# Minibinder replacements against an Actinomycetes sensor histidine kinase

The target is a sensor histidine kinase from Actinomycetes.

Target sequence: MADSGLDVTLTGEVPRDAGPAVQRAAYRTVQEALTNVRKHAPGSTVEVAFRRCGSAVEVTVANTVGLHPALGLPSARHGLIGLRERAEQLGGALSHGPTPDGGYLLHVRLPLHRAVHGP

Starting binder sequence: MHIPLGIIIKGRLTNRILERVAIKQVKKWRKRKGLKPIKLKASAWKPIRRGKGYYIIISIYNEENEDEPMPFVSIYYKRLKNGDWLILGASIYD

Computed backbone of the complex, before any changes:
């Protein structure tokens, strides 16, 4: 009974050969995304997926329209800023936006190992 | 950015067809933004049922630099009563 008011489906896993910081970031991305969905789309159905693509791991979190429509609160955008910064620190990227069916999509791409060409 | 479509696919709908649609939309989007043409690859995710249709996420990559940040695409489509498929629209996320 870990019912958070969301119906969550998980597919795949973070590759075991990803660097430790990358593994932590991928899982934390999901945790923070689910927190955002709980706040802004309660009662929605959520698909969480991990997959490897070349030298990167990709994470998606996609939710349906919730029971309570988002009110355009700035706090939803603030949560995504932190996630984007974390992804970029590791050499990755974050994209997000509404889906054609009225839900919302978050996608993060992280290199399997930290990028070396930092600041 | 949402792009209404209205593409009918007769017979079997495959990930490769959806990937080609996604690549075409990203190429057009890049041209509108004044970006140089590049060779793109696409990789479809598992479709998600939504209402009477499906949507599918499609990752897009620069074929020559897979680490370059690229937009990705979602496509919404449904099966028609005659067994064919209708691609209703696409959205590009950058």
């Amino acid at each position: 009974m870990a019912d958070s008011g969301l119906d969550v489906t998980l597919t795949g896993e973070v590759p075991r050969d990803a660097g430790p910081a990358v593994q932590r970031a991928a899982y934390r991305t999901v945790q923070e995304a689910l927190t955002n969905v709980r706040k802004h789309a309660p009662g929605s159905t959520v698909e969480v997926a991990f997959r490897r693509c070349g030298s990167a791991v990709e994470v998606t979190v996609a939710n349906t329209v919730g029971l309570h429509p988002a009110l355009g609160l700035p706090s939803a955008r603030h949560g995504l800023i932190g996630l984007r910064e974390r992804a970029e620190q590791l050499g990755g990227a974050l994209s997000h936006g509404p889906t054609p069916d009225g839900g919302y999509l978050l996608h993060v791409r992280l290199p399997l190992h930290r990028a070396v060409h930092g600041p | 950015m949402h792009i209404p479509l209205g593409i009918i696919i007769k017979g079997r709908l495959t990930n490769r067809i959806l990937e080609r649609v996604a690549i075409k939309q990203v190429k057009k989007w890049r041209k509108r933004k004044g970006l140089k043409p590049i060779k793109l690859k696409a990789s479809a995710w598992k479709p998600i049922r939504r209402g009477k249709g499906y949507y599918i996420i499609i990752s897009i990559y620069n074929e020559e630099n897979e680490d370059e940040p690229m937009p990705f695409v979602s496509i919404y489509y449904k099966r028609l009563k005659n067994g064919d498929w209708l691609i209703l629209g696409a959205s590009i996320y950058d």

All structures and outcomes here are computed predictions, and none has been tested experimentally.

## 1. Arg50 to Asn

Would changing binder Arg50 to Asn hurt its grip on the target?

Prediction: Yes, binding should weaken greatly. Arg50 lies against target Thr64 and forms a salt bridge with target Asp101. The shorter, neutral Asn cannot supply that charge pairing, which probably explains the loss, although the mutant's placement is uncertain. The starting design remains the parent.

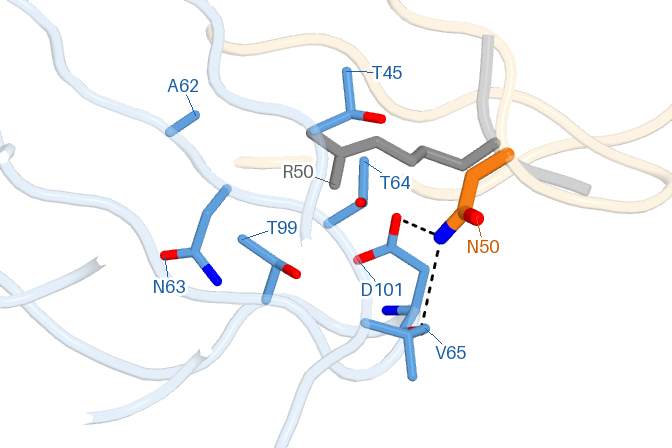
Binder Arg50 (gray) to Asn (orange), with target residues including Thr64 and Asp101 in blue. In every panel, a dashed line is a polar contact in that particular model; the description keeps to bonds found in a majority of the models.

## 2. Trp45 to Glu and Ser91 to Gly

Do the binder replacements Trp45 to Glu and Ser91 to Gly compromise binding?

Prediction: Yes, modelled binding suffers severely. Trp45 covers target Ala49, Arg51, Glu58 and Thr60, while Ser91 only grazes target Pro100. The mutant has no reliable docked position. Losing a broad ring and putting an acid near target Glu58 could be responsible, but neither replacement is tested alone. The parent stays.

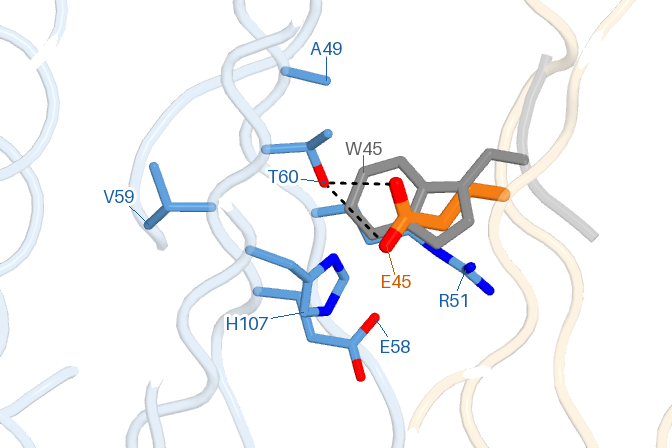
Binder Trp45 to Glu, near target Ala49, Arg51, Glu58 and Thr60.

## 3. Tyr61 to Met and Asp67 to Tyr

Is binding increased, decreased or unchanged by the binder replacements Tyr61 to Met and Asp67 to Tyr?

Prediction: An increase is expected. Met61 keeps contact with target Cys53 but gives up target Arg109 and a hydrogen bond to target Glu58. Where Asp67 merely brushes target Ser55, Tyr67 rests on target Pro111, and binder Glu66 gains hydrogen bonds to that serine. These loop contacts may outweigh the losses. Both replacements enter the parent.

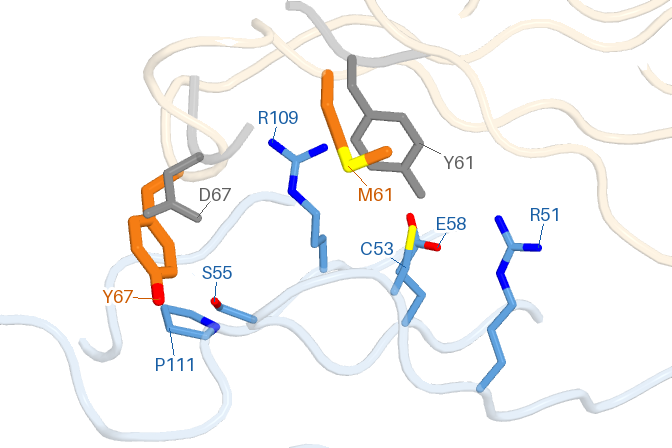
Binder Tyr61 to Met and Asp67 to Tyr, near target Cys53, Ser55, Glu58 and Pro111.

## 4. Tyr67 to Asp

Would returning binder Tyr67 to Asp loosen its hold?

Prediction: Yes, predicted binding drops sharply. The ring against target Pro111 is gone, and the mutant cannot be placed with confidence. Aromatic rings often stack well on proline, which may be why Tyr67 matters in this parent. It is retained.

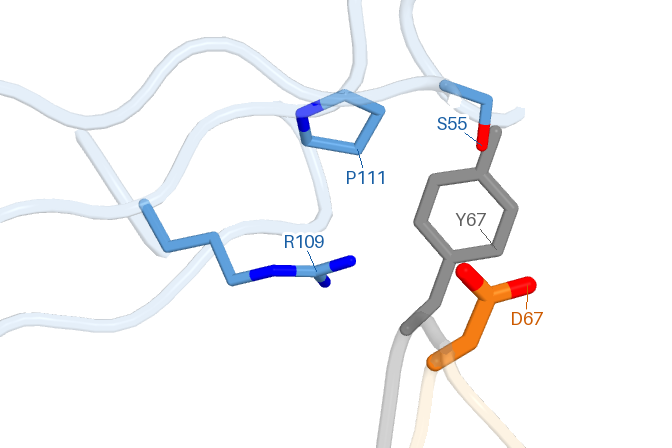
Binder Tyr67 to Asp, near target Ser55, Arg109 and Pro111.

## 5. Arg50 to Tyr

Does changing binder Arg50 to Tyr compromise binding?

Prediction: Yes, computed binding is weaker. Tyr50 touches target Asp101 and hydrogen bonds to the backbone of target Asn63, but the salt bridge disappears. A neutral hydrogen bond apparently cannot substitute for the charge pair, and the parent keeps Arg50.

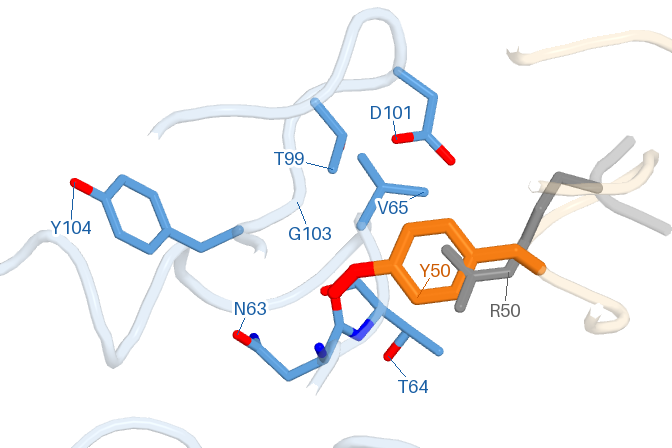
Binder Arg50 to Tyr, near target Asn63, Thr64 and Asp101.

## 6. Tyr55 to Leu

Does changing binder Tyr55 to Leu raise binding, lower it or leave it unchanged?

Prediction: Modelled binding rises greatly. Tyr55 contacts target Thr99 and Pro100, whereas Leu55 keeps only Thr99. However, binder Tyr76 now meets target Asp101, and binder Ser91 settles against target Pro100. The smaller side chain may let neighbouring strands approach this target loop. This mutant becomes the parent.

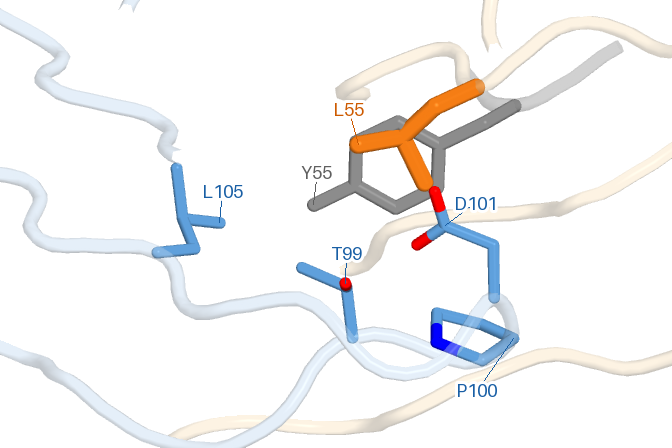
Binder Tyr55 to Leu, near target Thr99, Pro100 and Asp101.

## 7. Met61 to Ile and Asp94 to His

Would the binder replacements Met61 to Ile and Asp94 to His hurt its grip?

Prediction: No, binding should hold about steady. Ile61, like Met, offers a nonpolar surface to target Cys53, and His94, like Asp, hardly reaches target Ser95. Neither replacement is carried forward.

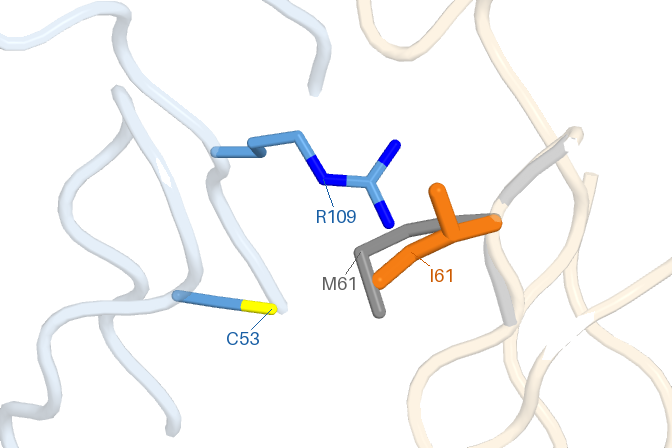
Binder Met61 to Ile, near target Cys53 and Arg109.

## 8. Leu55 to Tyr and Glu66 to His

Is binding compromised by changing binder Leu55 to Tyr and Glu66 to His?

Prediction: Yes, a large loss is expected. Tyr55 only skims target Ala62, Thr99 and Leu105, and His66 loses the hydrogen bonds to target Ser55, though binder Phe72 gains contact with target Ser95. Mutant 6 suggests that restoring Tyr55 is costly; the share due to His66 is unknown. The parent stands.

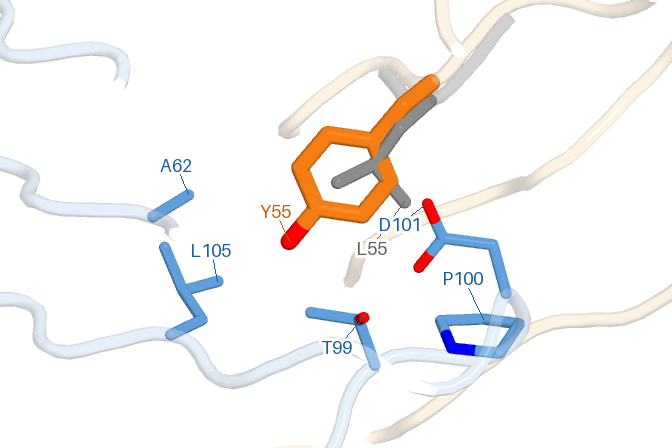
Binder Leu55 to Tyr, near target Ala62, Thr99 and Leu105.

## 9. Ala44 to Gln and Ile48 to Val

Is binding increased, decreased or unchanged by the binder replacements Ala44 to Gln and Ile48 to Val?

Prediction: Computed binding decreases greatly. Gln44 preserves the backbone hydrogen bond to target Arg51, and Val48 still lies against target Glu47. The contacts do not explain the loss or show which replacement causes it. Both are dropped.

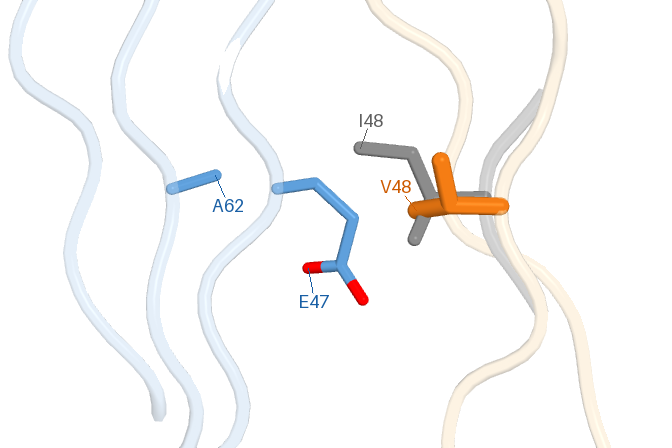
Binder Ile48 to Val, near target Glu47 and Ala62.

## 10. Met61 to Tyr

Would returning binder Met61 to Tyr weaken its hold?

Prediction: No, binding should stay much the same. Tyr61 keeps target Cys53 and regains both target Arg109 and the hydrogen bond to target Glu58, with no evident benefit. Together with mutant 4, this points to Tyr67 as the source of the gain in mutant 3. The parent keeps Met61.

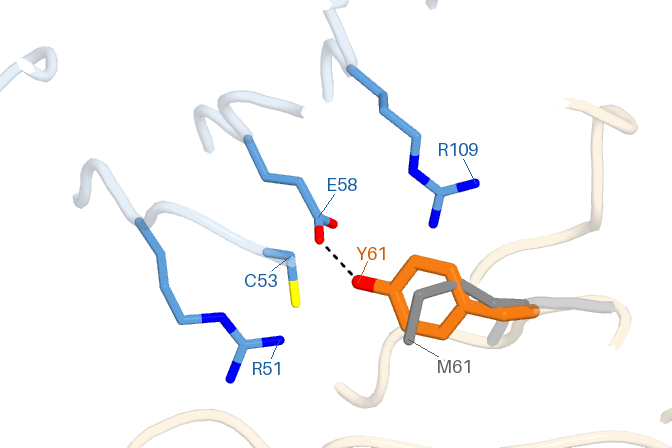
Binder Met61 to Tyr, near target Cys53, Glu58 and Arg109.

## 11. Trp45 to Phe and Ser74 to Thr

Do the binder replacements Trp45 to Phe and Ser74 to Thr compromise binding?

Prediction: Yes, predicted binding declines. Phe45 meets the same target residues as Trp, and Thr74, like Ser, only brushes target Thr99, Pro100 and Leu105. A smaller ring or an added methyl group might fit less well, but the contacts leave the cause open. Neither is kept.

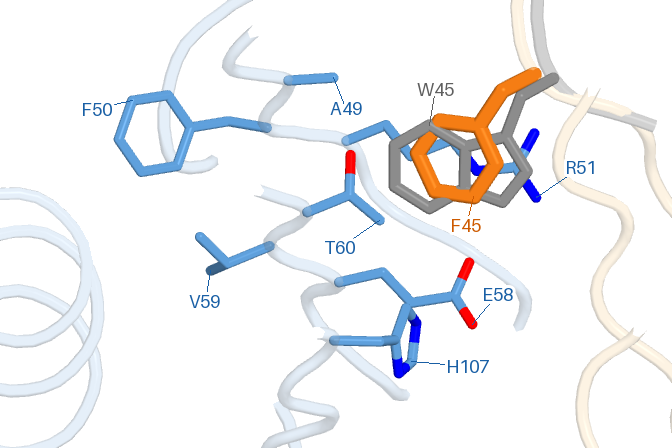
Binder Trp45 to Phe, near target Ala49, Arg51, Glu58 and Thr60.

## 12. Arg49 to Lys

Does changing binder Arg49 to Lys raise binding, lower it or leave it unchanged?

Prediction: Modelled binding is essentially unchanged. Neither side chain makes lasting contact with the target, and the positive charge is conserved. The parent keeps Arg49.

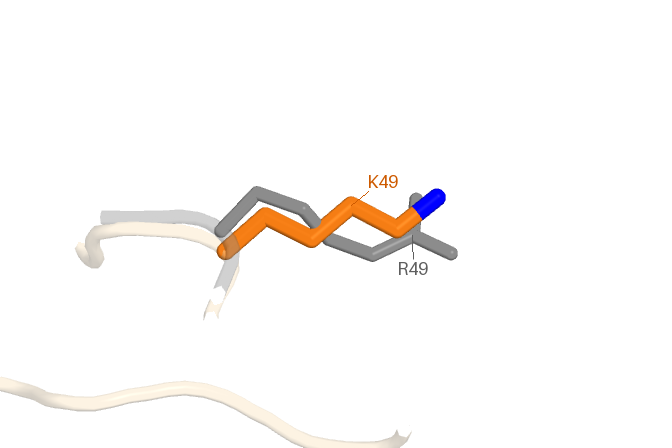
Binder Arg49 to Lys, with no target residue close enough to draw.

## 13. Asp84 to Asn

Would changing binder Asp84 to Asn hurt its grip?

Prediction: No, similar binding is expected. Neither residue consistently touches the target, so the charge here probably matters little to the interface. The parent keeps Asp84.

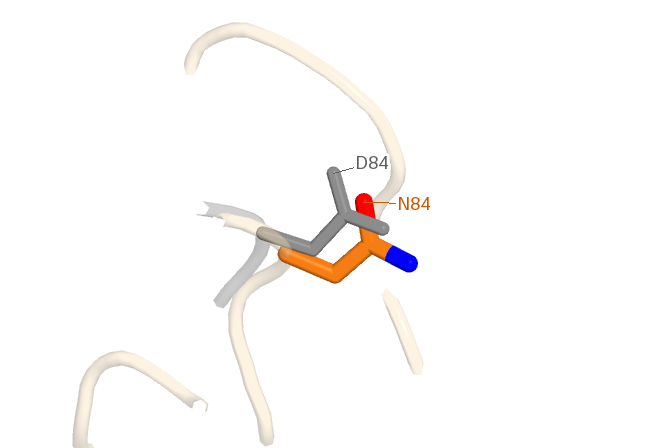
Binder Asp84 to Asn, with no target residue near enough to show.

## 14. Arg50 to Tyr and Ser59 to Asn

Is binding compromised by changing binder Arg50 to Tyr and Ser59 to Asn?

Prediction: Yes, computed binding falls steeply. In the parent, Arg50 pairs with target Asp101 and hydrogen bonds to the target backbone at Ala62 and Asn63, while Ser59 hydrogen bonds to target Arg51 and Glu58. The mutant's own contacts are uncertain. Tyr50 alone costs less in mutant 5, so the larger Asn59 may add harm, though the parents differ. Both replacements are dropped.

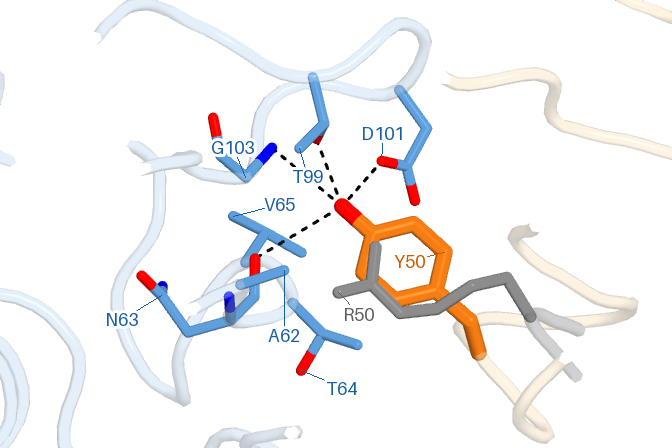
Binder Arg50 to Tyr, near target Ala62, Asn63 and Asp101.

## 15. Ser91 to Thr

Is binding increased, decreased or unchanged by the binder replacement Ser91 to Thr?

Prediction: A decrease is expected. Both residues sit against target Pro100, so the contacts give no clear reason. The extra methyl group may crowd a close fit. The parent keeps Ser91.

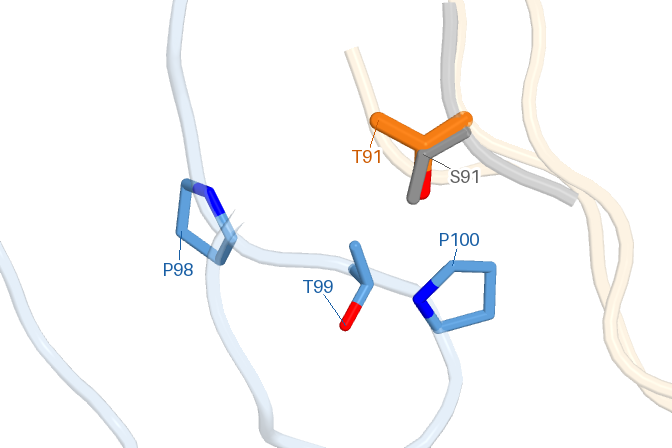
Binder Ser91 to Thr, near target Pro98, Thr99 and Pro100.

## 16. Trp45 to Tyr

Would changing binder Trp45 to Tyr loosen its hold?

Prediction: No, binding should remain comparable. Tyr45 still covers target Ala49, Arg51 and Thr60, and it hydrogen bonds to target Glu58 where Trp simply rests against it. That bond, unavailable to Phe, may compensate for the smaller ring. The parent keeps Trp45.

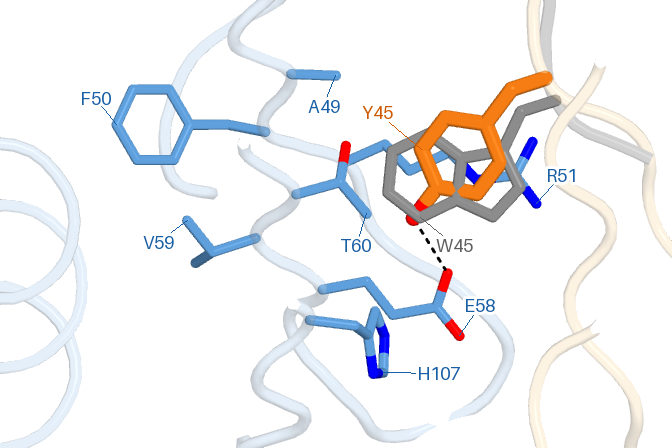
Binder Trp45 to Tyr, near target Ala49, Arg51, Glu58 and Thr60.

## 17. Ile57 to Pro

Does changing binder Ile57 to Pro compromise binding?

Prediction: No, it strengthens modelled binding. Pro57 keeps contact with target Leu105 but loses target Thr60. Meanwhile, binder Leu55 reaches target Pro100, and binder Ser91 gains a hydrogen bond to the backbone of target Pro98. Proline often disrupts strands, but here its compact ring may let the sheet sit closer. The replacement is kept.

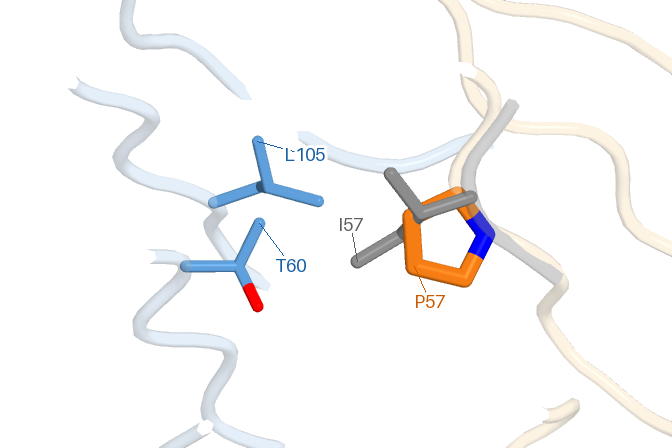
Binder Ile57 to Pro, near target Thr60 and Leu105.

## What the target wants from a binder

Mutant 17 is the best design overall, predicted to bind far better than the start and with a confidently modelled interface. It carries Tyr55 to Leu, Ile57 to Pro, Tyr61 to Met and Asp67 to Tyr.

Final binder sequence: MHIPLGIIIKGRLTNRILERVAIKQVKKWRKRKGLKPIKLKASAWKPIRRGKGYLIPISIMNEENEYEPMPFVSIYYKRLKNGDWLILGASIYD

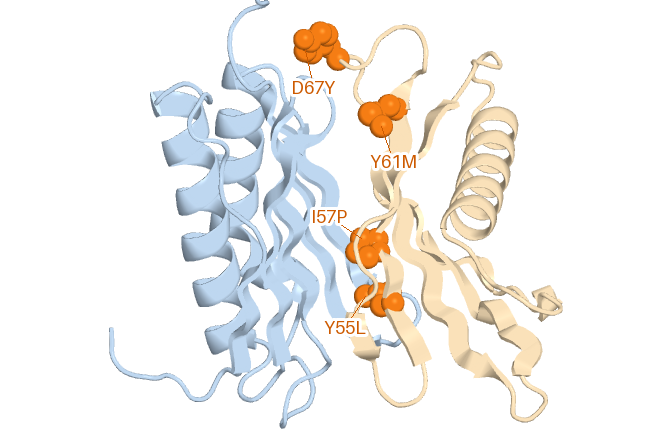
The final complex, with the target pale blue, the binder pale orange and side chains that differ from the start as orange spheres.

The predictions favor a long, positive side chain at binder position 50 to pair with target Asp101, Trp or Tyr at binder position 45 across the target's strands, and Tyr at binder position 67 against target Pro111. Facing the target stretch from Pro98 to Leu105, they favor the more compact binder choices: Leu55, Pro57 and Ser91. Hydrogen bonds from binder Ser59 and Glu66 look worth preserving, though neither is tested alone. Binder position 61 accepts Met or Tyr, and apparently Ile, while positions 49 and 84 tolerate conservative replacements.

In the binder, the predictions argue against neutral residues at 50, Asp at 67, Tyr at 55 and Thr at 91. Glu or Phe at 45, Gln at 44 and Val at 48 also deserve caution, although each is seen only alongside another replacement.